# Reshaping a nanobody against an actinomycete transcriptional regulator

The target is a transcriptional regulator from Actinomycetes: MALRGGTRFVVRFEDVFPAGCALVPESMGEVEDYDEKTGRRSPAKDKVTGQRVWQVRVMDLDPELGKRSRETTVKISADYQPVPPTGAPFEAVEFDGMTVTPYVSNNGRMAYSLRATGLRAPAGVTKKAAA

The starting nanobody: EVQLVESGGGVVQPGRSLRLSCAASGFILRLRSMHWVRQAPGKGLEWIGWIIRRGRAFYNPSLKSLVTISRDDSTNTLYLQMNSLRAEDTAIYYCARPRGYLSSNELAYWGKGTLVTVSS

Structure prediction before any mutation:
């Protein structure tokens, strides 16, 4: 037990994405648990909130990152699948209720898990522009 | 070139306090999230805590009352204050920086570490 994992540290969106982020097209999906004994899949549940878990990939717009370092995953705990504000490819978004969980990966390196409770249009973009 | 150099380790008696330093070069420290991590002999990595861009620090719950992370923007230096040291605090202590901010999946830059030995 190299790292005390599982703790979700509450952060602001701008702490994670100070340059903002953009949704990767077609990346939203439900997280499922897989039961190897039965071969069955079932919706994963957030162990803290009990809600269903969704995931989406984003491009971090930080100009200091290279192309390979820009894409990351945000998990969203919500009762229904989150709907992007506009639906446009690579639309800019912000995340509500962000937390970060540090952990040690399978290759022994420290990494982060990003969670949110929803997504929204960036400040200065109306929600009605999105549908 | 990003470089991180830890210092301040050594042999210290139980119950004492110790402050470790991490001198950073090649980037502006206050604009990045920074971590302290340790590795005891024969054990895996243990995350101590981090300080984020706006200066707020977060800690491993098991160490929260024993450690404080701070930085000095004028000298580009990160600090780890450790209090009430015990034998189990013997470890190599590293400072580390992610490639991006908090979105990166990896701590890309590590120092060589500084050894702290807590012994009577």
């Amino acid at each position: 037990m190299a790292l005390r994992g599982g703790t979700r540290f509450v952060v602001r969106f701008e702490d994670v994405f100070p340059a903002g982020c953009a949704l990767v097209p077609e990346s939203m999906g439900e997280v499922e648990d897989y039961d190897e004994k039965t071969g069955r899949r079932s919706p994963a549940k957030d162990k803290v909130t009990g809600q269903r878990v969704w995931q989406v990939r984003v491009m971090d717009l930080d100009p200091e990152l290279g192309k390979r370092s820009r894409e990351t995953t945000v998990k969203i705990s919500a009762d229904y699948q989150p709907v992007p504000p506009t639906g446009a490819p690579f639309e800019a978004v912000e995340f509500d209720g962000m937390t970060v969980t540090p952990y040690v990966s399978n290759n022994g390196r420290m990494a982060y898990s990003l969670r949110a409770t929803g997504l929204r249009a960036p400040a200065g973009v109306t929600k009605k522009a999105a549908a | 070139e990003v470089q991180l150099v830890e210092s301040g380790g050594g042999v210290v008696q139980p119950g004492r306090s110790l402050r470790l330093s991490c001198a950073a070069s090649g980037f502006i420290l206050r604009l990045r999230s920074m971590h302290w991590v340790r590795q005891a002999p024969g054990k895996g990595l243990e995350w101590i805590g981090w300080i984020i861009r706006r200066g707020r620090a977060f800690y491993n719950p098991s160490l929260k009352s024993l450690v404080t992370i701070s930085r000095d923007d004028s000298t580009n230096t990160l600090y780890l204050q450790m209090n009430s040291l015990r034998a189990e605090d013997t470890a190599i202590y590293y400072c580390a920086r992610p490639r991006g901010y908090l979105s990166s999946n990896e701590l890309a830059y590590w120092g060589k570490g500084t050894l702290v030995t807590v012994s009577s």

The site combines a hydrophobic surface (target Phe9, Val100, Pro102, Met110 and Tyr112) with acidic residues (Asp15, Asp60, Asp62 and Glu64). At the start, the binder's Trp47 and Trp50 lie on the hydrophobic part, its Arg32 pairs with target Glu64, and its CDR3 loop runs along target Asp15 to Pro18.

Numbering is sequential along each chain. However plausible they look, all structures and binding effects here are computed, not measured.

## 1. F58Y

Swapping CDR2's Phe58 for tyrosine leaves predicted binding about the same. The ring still rests on target Phe9, trading contact with Val11 for a hydrogen bond to the Val10 backbone. The starting nanobody remains the working design.

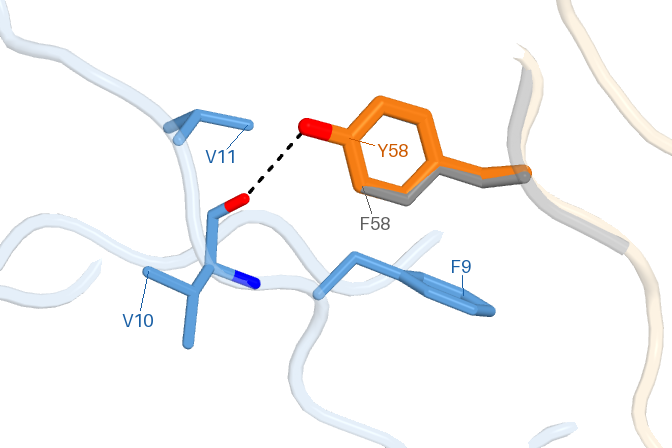
F58Y, with the old side chain in gray, the new one in orange, and target Phe9, Val10 and Val11 in blue. In every panel, a dashed line is a polar contact in that particular model; the description keeps to bonds found in a majority of the models.

## 2. S33V and I52L

Together, S33V in CDR1 and I52L in CDR2 are predicted to improve binding. Position 33 has no lasting target contact in either form, and Leu52 lies against target Asp15 as isoleucine did. Binder Arg54 even loses its salt bridge to Asp15, so the contacts don't explain the gain. Both swaps are kept.

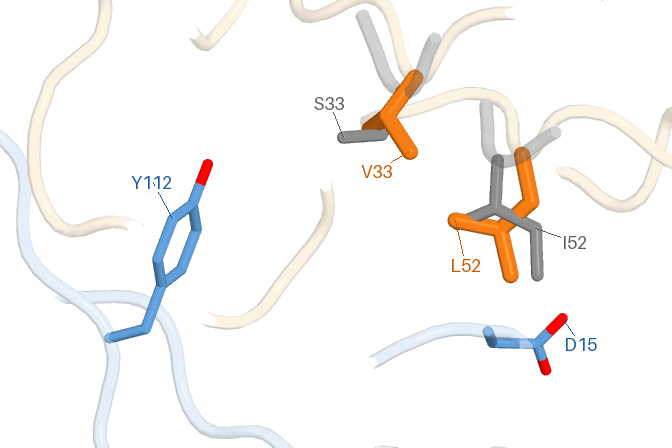
I52L and S33V, with target Asp15 and Tyr112.

## 3. N105G

N105G, in CDR3, makes a better predicted binder. Asparagine touched target Ala111 and hydrogen-bonded to the Tyr112 backbone, whereas glycine only grazes that strand. However, binder Leu102 now reaches target Tyr112, and binder Ser103 settles against Asp60. Removing the side chain may let the loop seat better. Gly105 joins the working design.

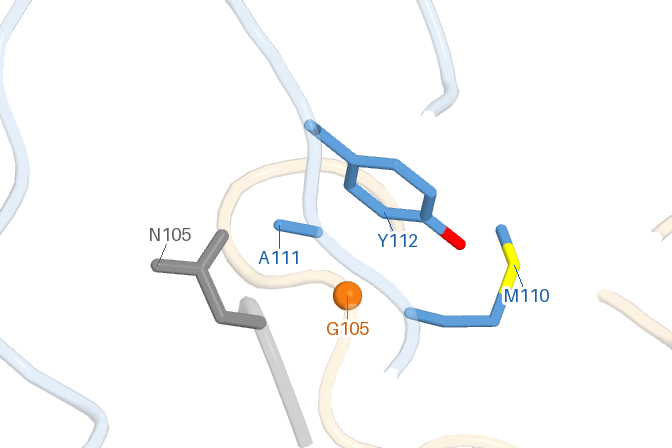
N105G beside target Met110, Ala111 and Tyr112.

## 4. G105N and L107V

The design combining G105N and L107V is inferior by the score. Both CDR3 residues now contact target Arg109, and Met110 loses its packing with binder positions 47 and 107. Binder Ser103 also drops its backbone hydrogen bond to target Thr72. Undoing the previous swap probably accounts for some of the loss, and neither change is kept.

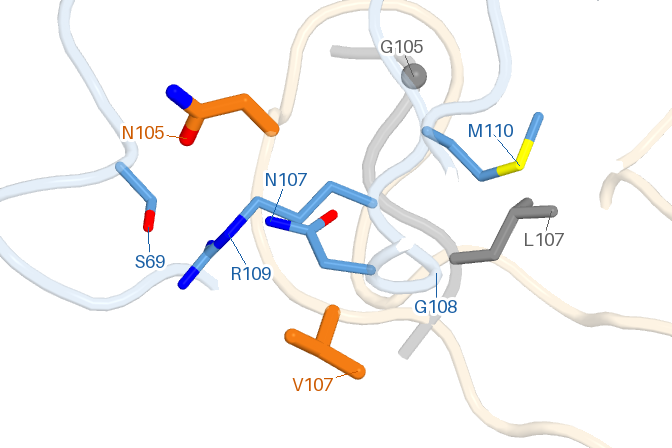
G105N and L107V near target Arg109 and Met110, with the old binder laid onto the new pose.

## 5. S103G

S103G is predicted to impair binding. This CDR3 serine sat against target Phe17 and hydrogen-bonded to Asp60 and, through its backbone, Thr72. Glycine offers just a backbone hydrogen bond to target Val16, apparently a poor substitute for a hydroxyl paired with a carboxylate. Ser103 stays.

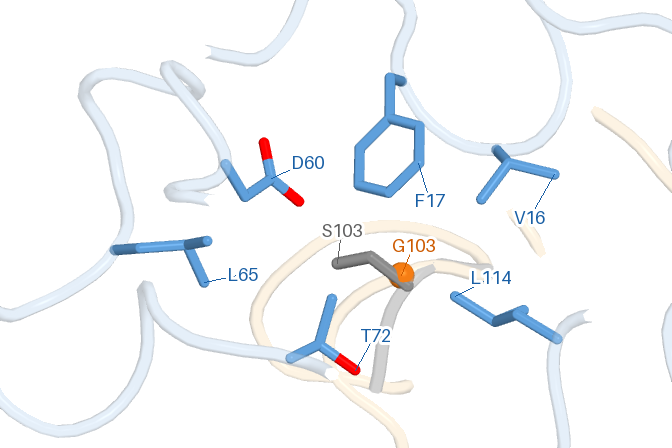
S103G among target Val16, Phe17, Asp60 and Thr72.

## 6. Y101P

With Y101P in CDR3, the nanobody is a poorer predicted binder. Tyrosine lay on target Pro18, while proline meets Leu65 and Ser69 in a shifted pose. Binder Arg32 loses its salt bridge with target Glu64, which pairs with binder Arg30 instead, and binder His35 loses its hydrogen bond to Tyr112. Proline's rigid backbone may redirect the loop, and the swap is dropped.

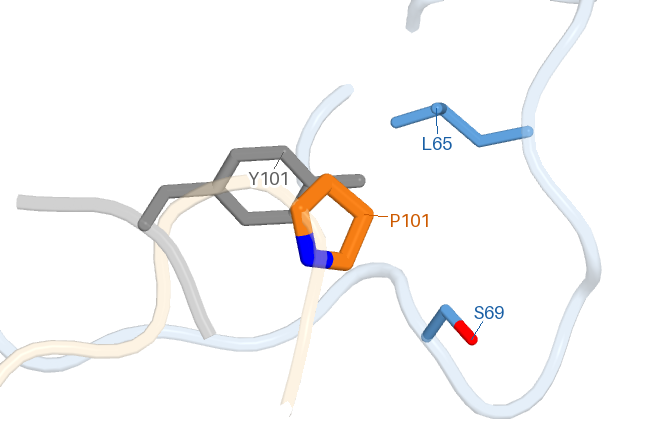
Y101P with target Leu65 and Ser69, the old binder overlaid on the new pose.

## 7. R53V and R56H

The CDR2 swaps R53V and R56H are level with the working design by the score. The arginines only brushed the target, Arg53 at Glu14 and Pro18 and Arg56 at Val10, and their replacements find no steady partner. Neither is adopted.

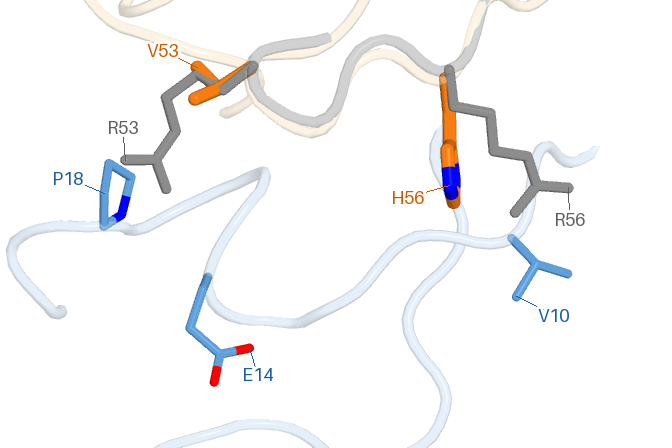
R53V and R56H, with target Val10, Glu14 and Pro18.

## 8. R99A and S103G

Pairing R99A with S103G in CDR3 is predicted to impair binding. Position 99 trades target Leu65 for Arg68, and Gly103 again gives up the bonds to Asp60 and Thr72. Since S103G was harmful alone, alanine's effect is unclear. Both are discarded.

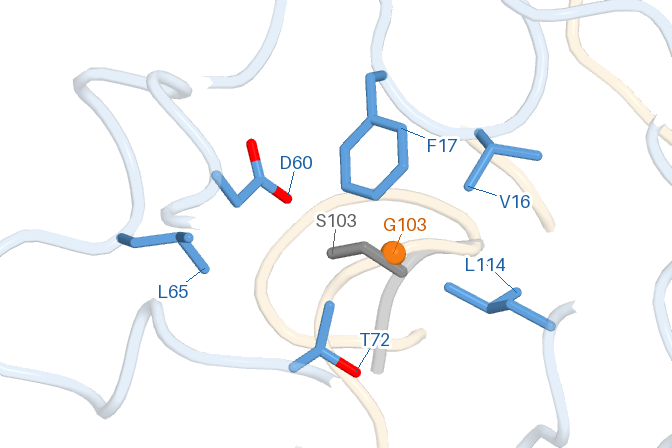
S103G, with target Val16, Phe17, Asp60 and Thr72.

## 9. R53M

R53M makes little difference to predicted binding. Methionine leans on target Asp15, where arginine merely skimmed Glu14 and Pro18, but a nonpolar chain probably gains little beside an acid. The working design keeps Arg53.

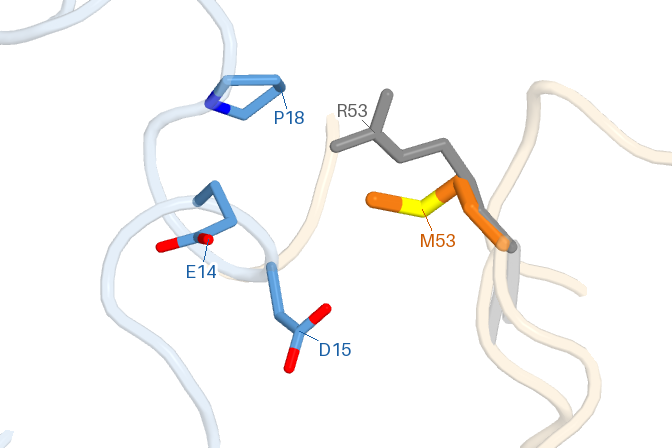
R53M near target Glu14, Asp15 and Pro18.

## 10. L102R

L102R yields a poorer predicted binder. The CDR3 leucine nestled among target Asp15, Val16, Val100 and Tyr112. Arginine instead forms a salt bridge with Asp60 and a hydrogen bond to the Ser69 backbone, while its loop neighbors let go of target Phe17 and Pro18. Charge pairing seems not to repay the lost hydrophobic packing, so Leu102 stays.

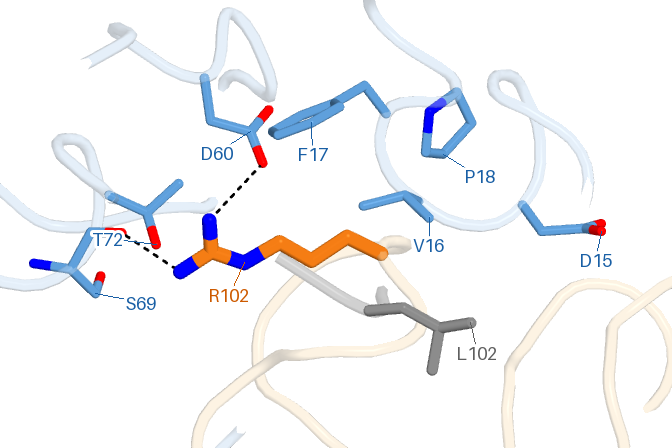
L102R with target Asp15, Val16, Asp60 and Ser69.

## 11. F58D

The F58D design is superior by the score. Aspartate still touches target Phe9, and binder Arg56 gains a hydrogen bond to the target's Val10 backbone, although binder Leu52 leaves Asp15. The new carboxylate may help orient that nearby arginine, which a neutral ring would do less well. Asp58 is carried forward.

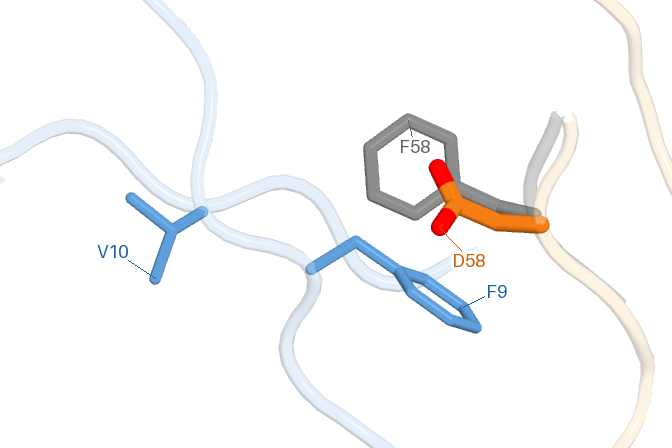
F58D beside target Phe9 and Val10.

## 12. G100R and G105F

Replacing two CDR3 glycines through G100R and G105F is predicted to impair binding. Both made only glancing contact before. Now Arg100 takes over target Leu65 from binder Arg99, and Phe105 rests on target Ala111. The loop may need room or flexibility, though either swap could be responsible. Both glycines remain.

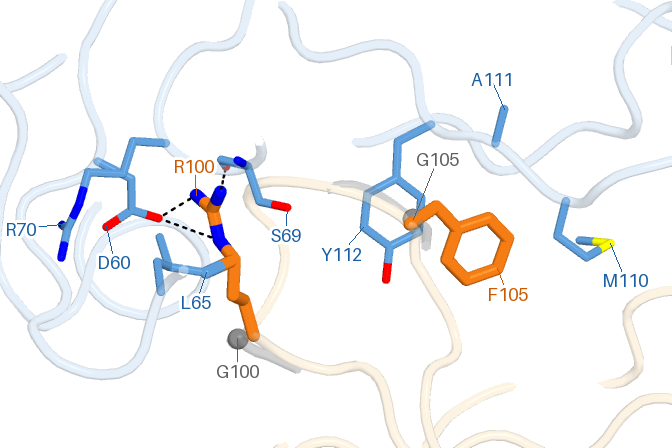
G100R and G105F, with target Leu65, Met110, Ala111 and Tyr112.

## 13. D58Y and G105Y

D58Y with G105Y gives a far poorer predicted binder. Tyr58 stays on target Phe9 and bonds to the Val10 backbone in place of binder Arg56. Tyr105 covers target Met110, Ala111 and Tyr112, which glycine hardly reached. Despite the added contact, the pair removes two earlier favorable swaps, which may explain the size of the drop. Neither is kept.

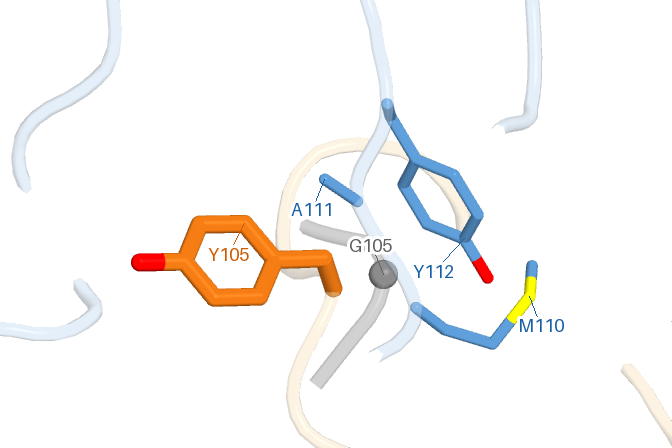
G105Y against target Met110, Ala111 and Tyr112.

## 14. R53L and R54Q

Predicted binding is essentially unchanged by R53L and R54Q. Leu53 loses a faint contact with target Pro18. Gln54 removes a positive charge beside target Arg12 but also most of the packing there, so the effects may cancel. The working design stands.

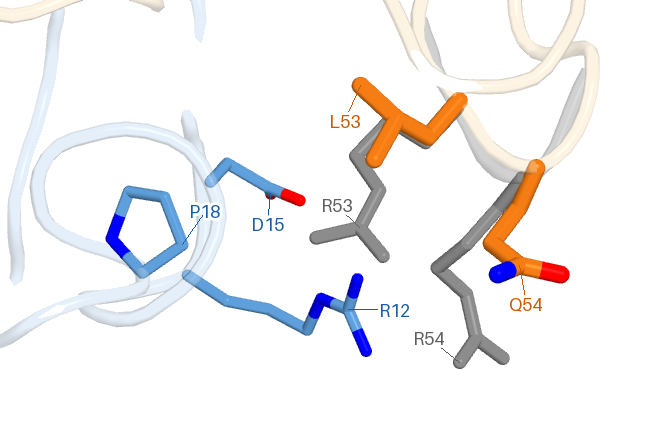
R54Q and R53L near target Arg12, Asp15 and Pro18.

## 15. R53M and S103M

The design with R53M and S103M is far inferior by the score. Position 53 still just grazes target Pro18. Met103 abandons the hydrogen bonds to target Asp60 and Thr72 and lies on Val16 and Val100, while binder Leu102 loses Asp15 and Tyr112. R53M was neutral earlier, so Met103 is the likelier cause. Both swaps are dropped.

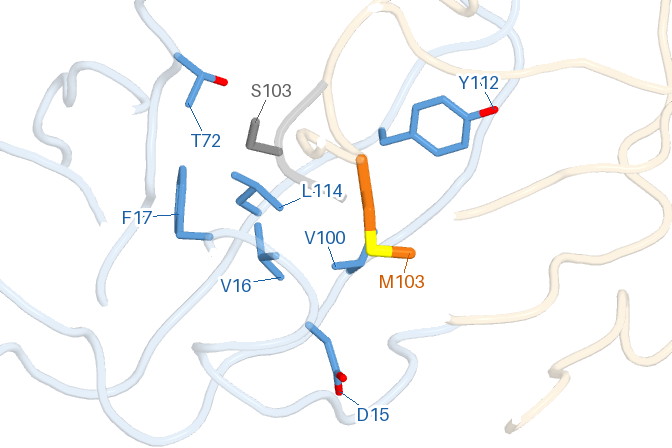
S103M among target Val16, Phe17, Thr72 and Val100.

## 16. L102D

L102D is predicted to impair binding severely. Aspartate leaves leucine's largely hydrophobic niche and only skirts target Ser69, Glu71 and Thr72. The pose shifts, and binder Tyr101 comes off target Pro18. Burying a negative charge near target Asp15 and Asp60 would probably be costly. Leu102 is retained.

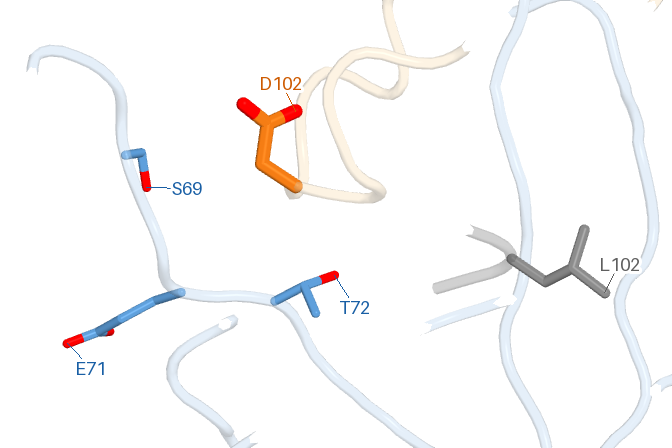
L102D with target Ser69, Glu71 and Thr72, the old binder superimposed on the new pose.

## What this target wants

The best design carries S33V, I52L, F58D and N105G. It is a far better predicted binder than the start, with a confidently modelled interface.

Its sequence: EVQLVESGGGVVQPGRSLRLSCAASGFILRLRVMHWVRQAPGKGLEWIGWILRRGRADYNPSLKSLVTISRDDSTNTLYLQMNSLRAEDTAIYYCARPRGYLSSGELAYWGKGTLVTVSS

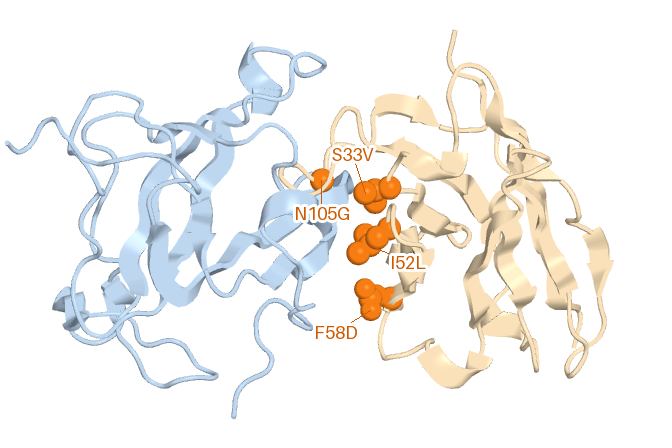
The final complex, with the target in pale blue, the binder in pale orange and the changed side chains as orange spheres.

The predictions favor a CDR3 with hydrophobic leucine at 102, against target Val16, Val100 and Tyr112, and small, polar serine at 103, bonded to Asp60 and Thr72. Around them, they prefer tyrosine to proline at 101, and glycine at 105. In CDR2, aspartate at 58 does better than an aromatic ring, while position 53 tolerates several side chains.

Binder Trp47, Trp50 and Leu107 cover the hydrophobic surface, His35 bonds to target Tyr112, and Arg32 and Arg97 pair with target Glu64. None was varied alone, so their importance is inferred from the modelled contacts.

The predictions argue against either charge at 102, losing the hydroxyl at 103, proline at 101 and, less certainly, bulk at 105. On this target, new contacts seem to be worth little if they disturb how CDR3 sits.